# Mutational analysis of a minibinder against a Labedella cyclase

The target was a cyclase from Labedella, and the sequence used may represent a single domain of the protein. The binding site lay mainly on β-strands, where nonpolar side chains were interspersed with arginines, and extended into a neighbouring glycine-rich loop.

Target sequence: MTVRLHLETVLPVPPGVAFDLARDLDAHLASMRSSGERIVAGRTGGLIGAGEFVAWRARHLGLPFTLMSRITAFEEGEMFVDEEIAGPFRSLRHEHRFSGHPDGCLMTDHIVFQAPFGPMGRVAERFVLERYMRELIEERNRHLVGAARESRSFLSGTSAQP

Starting minibinder, 87 residues: MAKKERLEKVLFVLAQIADAVGVDVVFPADDLATKSDEEFKELILKAIDKVLELVAENPENVEPEALEMVKKVIEEKERLKKEKEEQ

Backbone model:
């Protein structure tokens, strides 16, 4: 059974800046230190782009897991998609979109996944995974808002006028 | 494509073997867009050899699940070597 998530976040930077923040592997690693997340294969840092892949090792809920994802669709400054090519889900696709907003950028996350193979409590297990995944993405998005504010504040700090 | 994706999944398995024997190793694949298929196969062969060496150096940490993964990467190594000889 397929789970779908849709989240919207306003980032206080232009869409192009938000787009690059969202695909910056170094920023992601900095944001996820509490999970012990690290890269174990693929691209090792910087701005991940079309056709590239990365394998993440992390601990969630006390359990280790590894997820390998590839960028399967990429439109500079507008959208990208990453898809699981190996990992704990039967399928996982995450579409990121970036568009204008009066306060900067509207970032949209559309996530579609099928839970790991397992017979017991499929409906209940799906709701638990949906909630956990939503919380993970919300936390990641709060970090991106913070990174965007730092980026905006640095640029304003270099200007002496309002 | 399917063949390139299969080779990329070998890196996933290698990362799992390294973790199972308690070793932190990174298998970089930066600049994939600039690599030929032969360069990528060579990268995979080198990564397999590195992991096989790590397994040999840490025999007390090798559990049955790790042994099955090791068998699979040895089979992939042999397949890749045959493909290179036939080209």

All structures and outcomes described here were predicted computationally, and none was tested by experiment.

The starting binder engaged the site through helix 1 and the loop after it. On the helix, F12 lay against target T66, M68, A86 and G87, while E8 and D19 formed salt bridges with target R70 and R57, respectively. In the loop, F27 and A29 made main-chain hydrogen bonds to the target segment from V40 to G42. Each trial introduced one or more mutations into the best design so far, termed the template, and was compared with it.

## Trial 1: D19E

The helix 1 mutation D19E left computed binding about the same. D19 had rested against target R57 and formed a salt bridge with it. Glutamate, longer by one methylene group, preserved both interactions and also paired with target R38. The added salt bridge brought no clear benefit, perhaps because ordering a more flexible side chain offset it. The template kept D19.

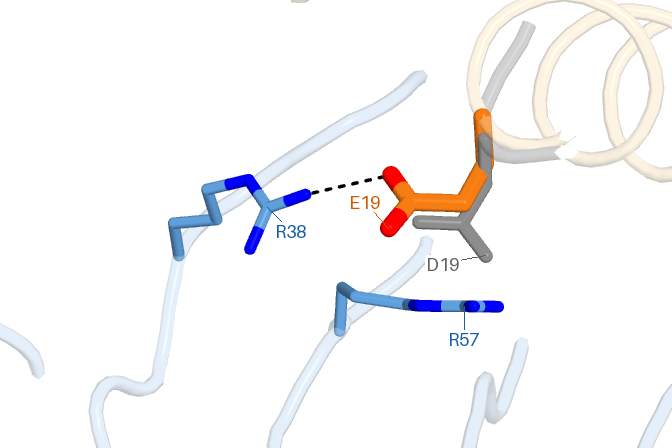
Binder mutation D19E, with the old side chain in gray, the new one in orange, and target R38 and R57 in blue. Only one of the repeated predictions is pictured each time, with dashes for its possible hydrogen bonds; the text counts only contacts that most of the models share.

## Trial 2: A33P

Computed binding went up with A33P, in the binder loop. Alanine had made no consistent contact with the target, whereas proline packed against target E52. Because its ring restricts the backbone, proline may have steadied the loop as well as supplying a contact surface. This variant became the template.

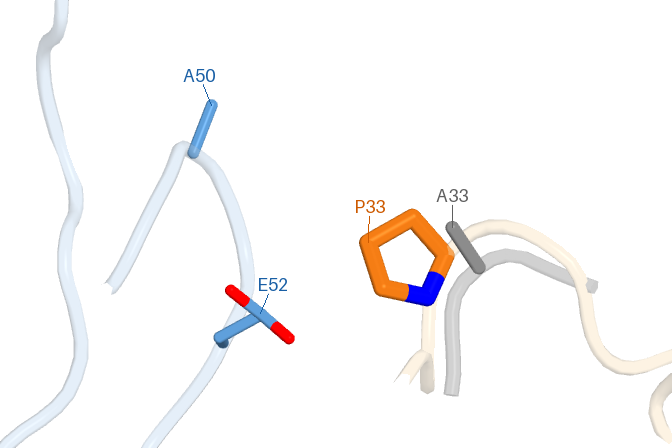
Binder mutation A33P beside target A50 and E52.

## Trial 3: F12K

F12K, in helix 1, was predicted to be very harmful. The phenylalanine ring had covered the largely nonpolar patch formed by target T66, M68, A86 and G87; with lysine, the binder could not be placed reliably on the target. The patch probably suited a flat hydrophobic ring much better than a flexible chain whose charge would be costly to bury. F12 was retained.

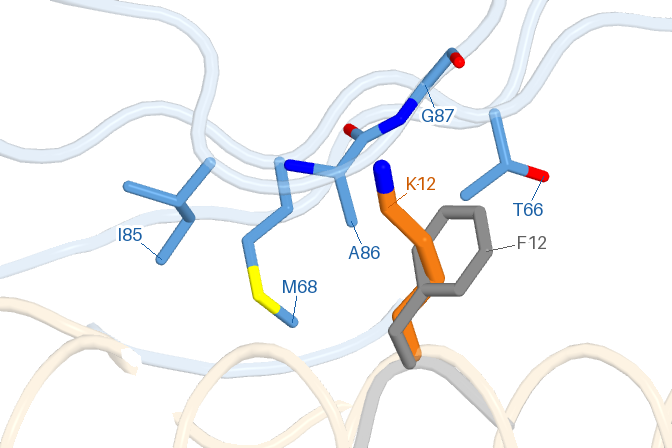
F12K laid onto the template's pose, with target T66, M68, I85, A86 and G87.

## Trial 4: A15H, V26Q and A29S

Combining A15H in helix 1 with V26Q and A29S in the loop sent computed binding sharply down. Binder A15 and V26 had both contacted target V40, while A29 had lain against target G42 and F53. The variant had no dependable binding orientation. Placing larger or more polar groups at these close nonpolar contacts plausibly disrupted them, but the loss could not be assigned to any one mutation. None was kept.

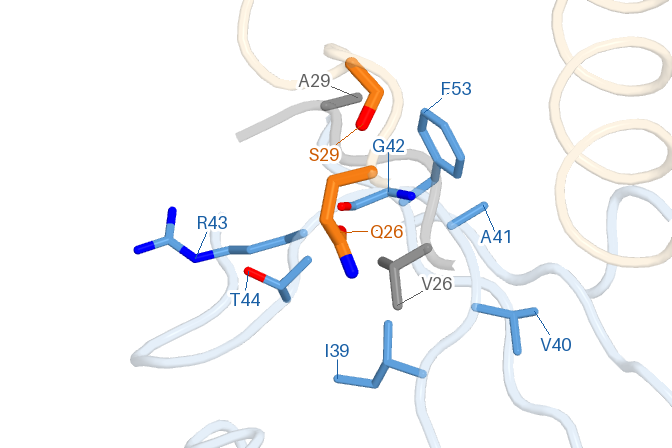
Binder mutations A29S and V26Q, with target residues I39 to T44 and F53.

## Trial 5: P33H

The loop mutation P33H was predicted to be harmful. Where proline had packed against target E52, histidine only grazed it. The larger ring thus made less contact, and any backbone restraint provided by proline was presumably lost as well. The template was unchanged.

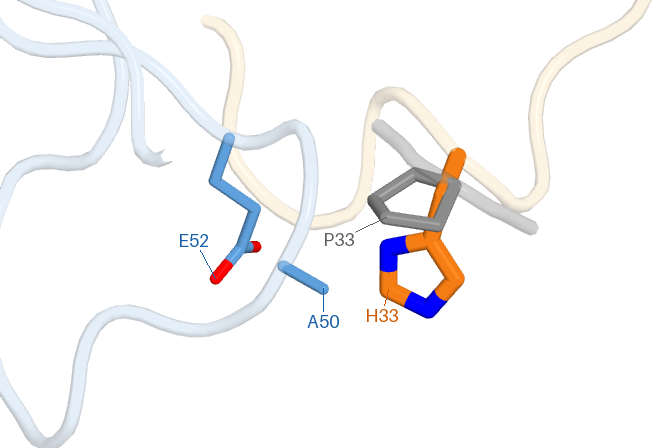
Binder mutation P33H near target A50 and E52.

## Trial 6: A29V

A29V, also in the loop, was predicted to be harmless, though it offered no gain. Valine maintained alanine's main-chain hydrogen bond to target G42 and its packing against target G42 and F53, although binder D30 no longer packed against target T44. The position appeared to tolerate a somewhat larger nonpolar side chain, but the template kept alanine.

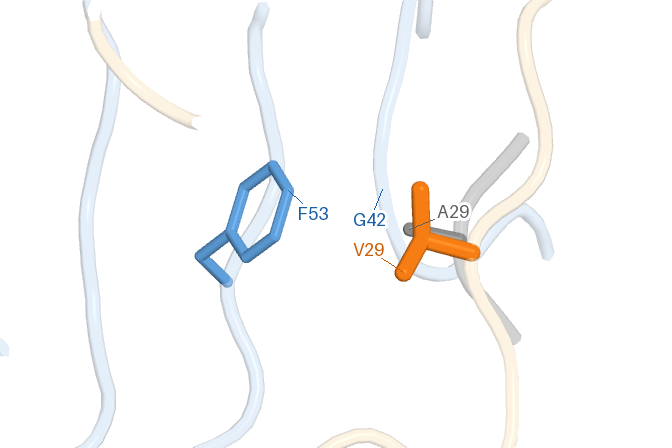
Binder mutation A29V with target G42 and F53.

## Trial 7: P33R

With P33R, computed binding went down. Arginine might have been expected to pair with target E52, but it formed no such salt bridge, and proline's packing there gave way to a marginal contact with target A50. Alanine, histidine and arginine had all fared worse than proline, suggesting that its compact, constrained ring mattered more than size or complementary charge. P33 stayed.

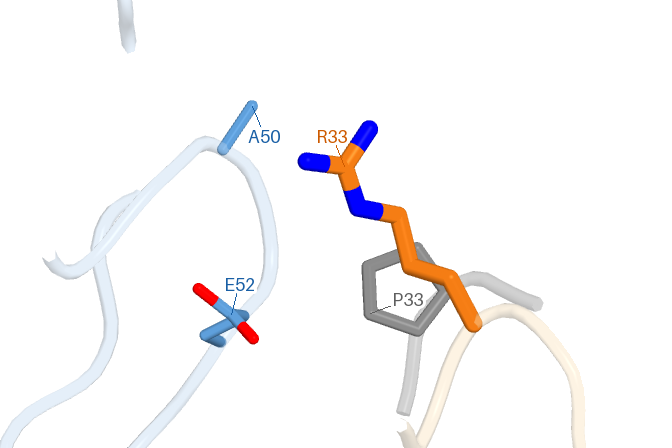
Binder mutation P33R alongside target A50 and E52.

## Trial 8: Q16W

Introducing Q16W into helix 1 was predicted to be harmful. Glutamine had formed a hydrogen bond with target T66. Tryptophan instead packed against target R57 and T66, and binder D31 gained a hydrogen bond from its backbone to target E52. These additions apparently did not compensate for losing the polar contact or for accommodating the bulky indole, and the mutation was discarded.

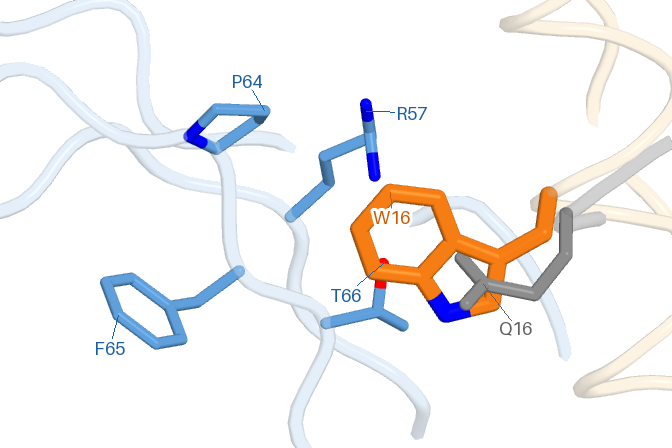
Binder mutation Q16W with target R57, P64, F65 and T66.

## Trial 9: V25F

Computed binding went down steeply with the loop mutation V25F. Both side chains made only glancing contact with target V40, and binder D30 gained packing against target R43, so the contacts did not explain the loss. One possibility was that the larger ring disturbed the way the loop sat against the rest of the binder. V25 was retained.

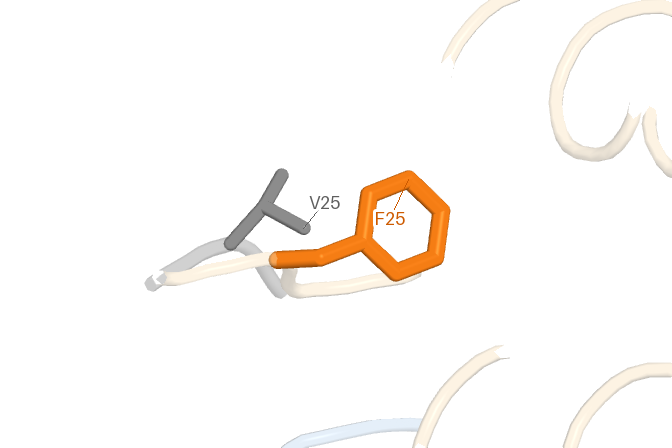
Binder mutation V25F, with no target residue near enough to be drawn.

## Trial 10: K9E, F12W and D31V

Together, K9E and F12W in helix 1 and D31V in the loop were predicted to be very harmful. In the template, K9 had only brushed target I85, and D31 had been similarly peripheral to target R43 and E52, whereas F12 had packed into the patch around target M68. No reliable complex emerged for the variant. A poor fit of the larger tryptophan was plausible, but its effect was not separated from those of the charge changes. All three mutations were dropped.

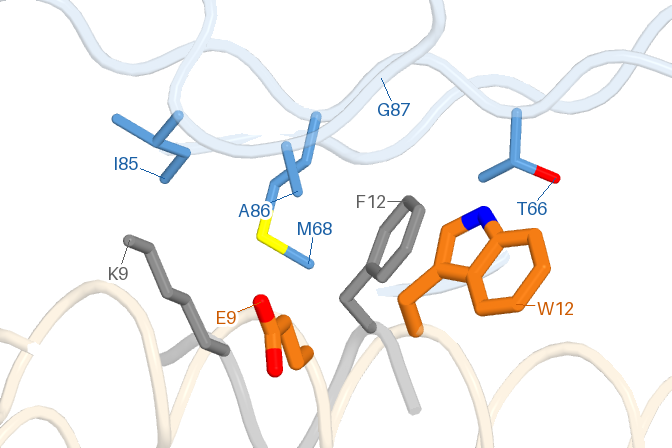
Binder mutations F12W and K9E with target T66, M68, I85, A86 and G87.

## Trial 11: F12M

F12M alone drove computed binding far down. The binder again lacked a well-defined placement once the ring lying on target T66, M68, A86 and G87 was removed. Since methionine is nonpolar and uncharged, the similar result with lysine was unlikely to reflect charge alone. The patch seemed to favor the breadth and rigidity of phenylalanine, which remained in the template.

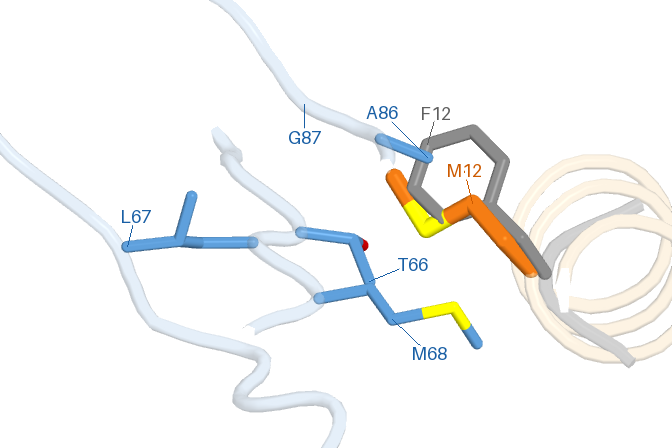
Binder mutation F12M with target T66, L67, M68, A86 and G87.

## Trial 12: L32A

The loop mutation L32A was predicted to be helpful. Alanine still contacted target F53, as leucine had, and new packing appeared elsewhere: binder P33 met target G51, and F40 in binder helix 2 reached target F53. Shortening the side chain may have let the surrounding parts of the binder settle closer to the target. The variant, now carrying A33P and L32A, became the template.

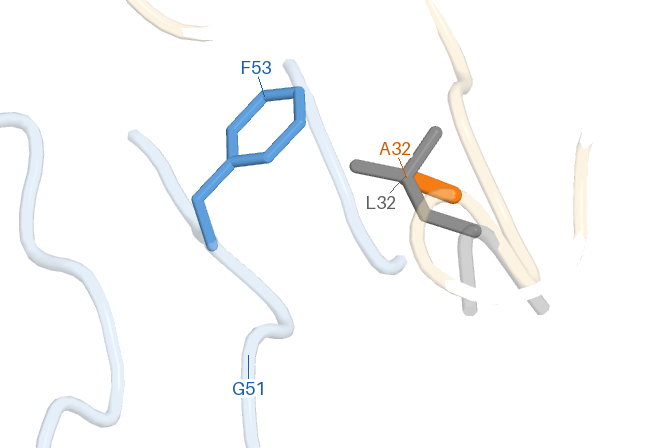
Binder mutation L32A beside target G51 and F53.

## Trial 13: E5S, A15K and D19S

Computed binding went down greatly when E5S, A15K and D19S were combined in helix 1. E5 had made slight contact with target R70, A15 had packed against target V40, and D19 had formed a salt bridge with target R57. The variant's position on the target was too uncertain to assign contacts. Removing two acids and adding a lysine opposite an arginine-rich surface was probably unfavorable, and lysine may also have crowded target V40, but these effects were not isolated. The template stood.

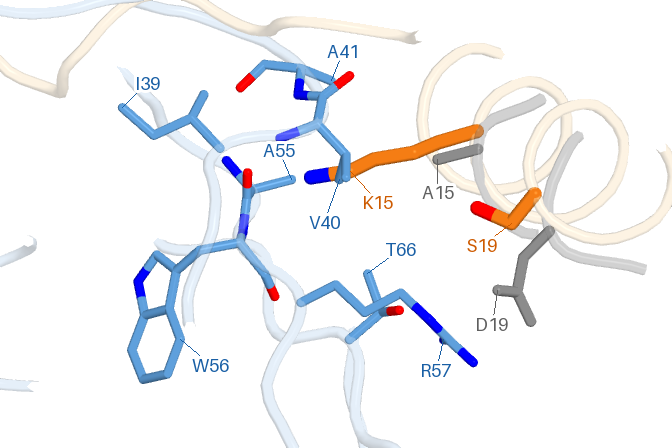
D19S and A15K laid onto the template's pose, with target residues including V40, A55, R57 and T66.

## Trial 14: K9Q

K9Q, in helix 1, was predicted to be harmful. Lysine had scarcely contacted target I85, whereas glutamine formed a hydrogen bond to that residue's backbone. The contacts therefore did not account for the result, which showed that an added hydrogen bond need not improve a design. K9 was kept.

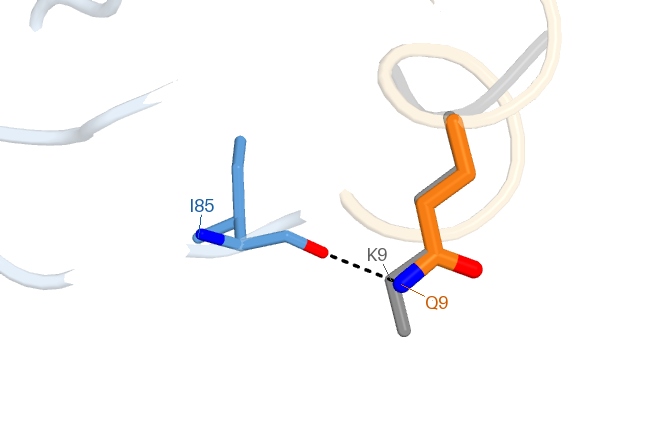
Binder mutation K9Q next to target I85.

## Trial 15: V21L, D31G and L80I

With V21L in helix 1, D31G in the loop and L80I in helix 3, computed binding went up. Binder positions 21 and 80 had no persistent target contact before or after. In the template, D31 had placed its negative charge near target E52, while glycine touched that residue only lightly. Relief of this repulsion was a reasonable explanation, although changes within the binder's helices could also have contributed. All three mutations were carried forward.

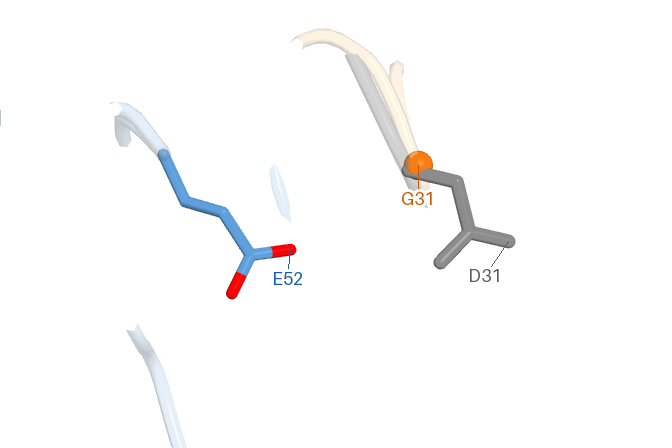
Binder mutation D31G near target E52.

## The final design: V21L, D31G, L32A, A33P and L80I

The design from trial 15 was the best overall, with a confidently predicted interface and computed binding far above that of the starting binder.

Final sequence: MAKKERLEKVLFVLAQIADALGVDVVFPADGAPTKSDEEFKELILKAIDKVLELVAENPENVEPEALEMVKKVIEEKERIKKEKEEQ

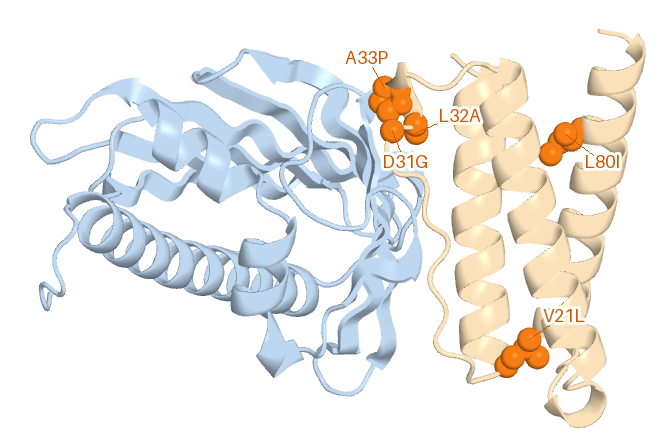
The whole final complex, with the target in pale blue, the binder in pale orange, and side chains that differ from the start as orange spheres.

On helix 1, the predictions favored phenylalanine at position 12, covering target T66, M68, A86 and G87. Around it, the best design had nonpolar L11 against target F53, a small A15 against target V40, and Q16 hydrogen-bonded to target T66. Acidic binder residues matched the target's arginines: E5 and E8 paired with R70, D19 with R57, and D24 in the loop with R38. Either acid served at position 19.

In the loop, the favored arrangement placed V26 on target V40, joined the backbones of F27 and A29 to the target's V40 to G42 segment, and hydrogen-bonded D30 to target T44. Compact side chains suited the surface from target G51 to F53: alanine or valine at binder position 29, alanine at 32 and proline at 33, with binder F40 packing alongside.

The predictions argued against lysine or methionine at binder position 12, bulky aromatics at 16 and 25, glutamine at 9, and replacing P33. More tentatively, because the evidence came from combined mutations, they disfavored large polar residues facing target V40, loss of the acids opposite the arginines, and a negative charge beside target E52.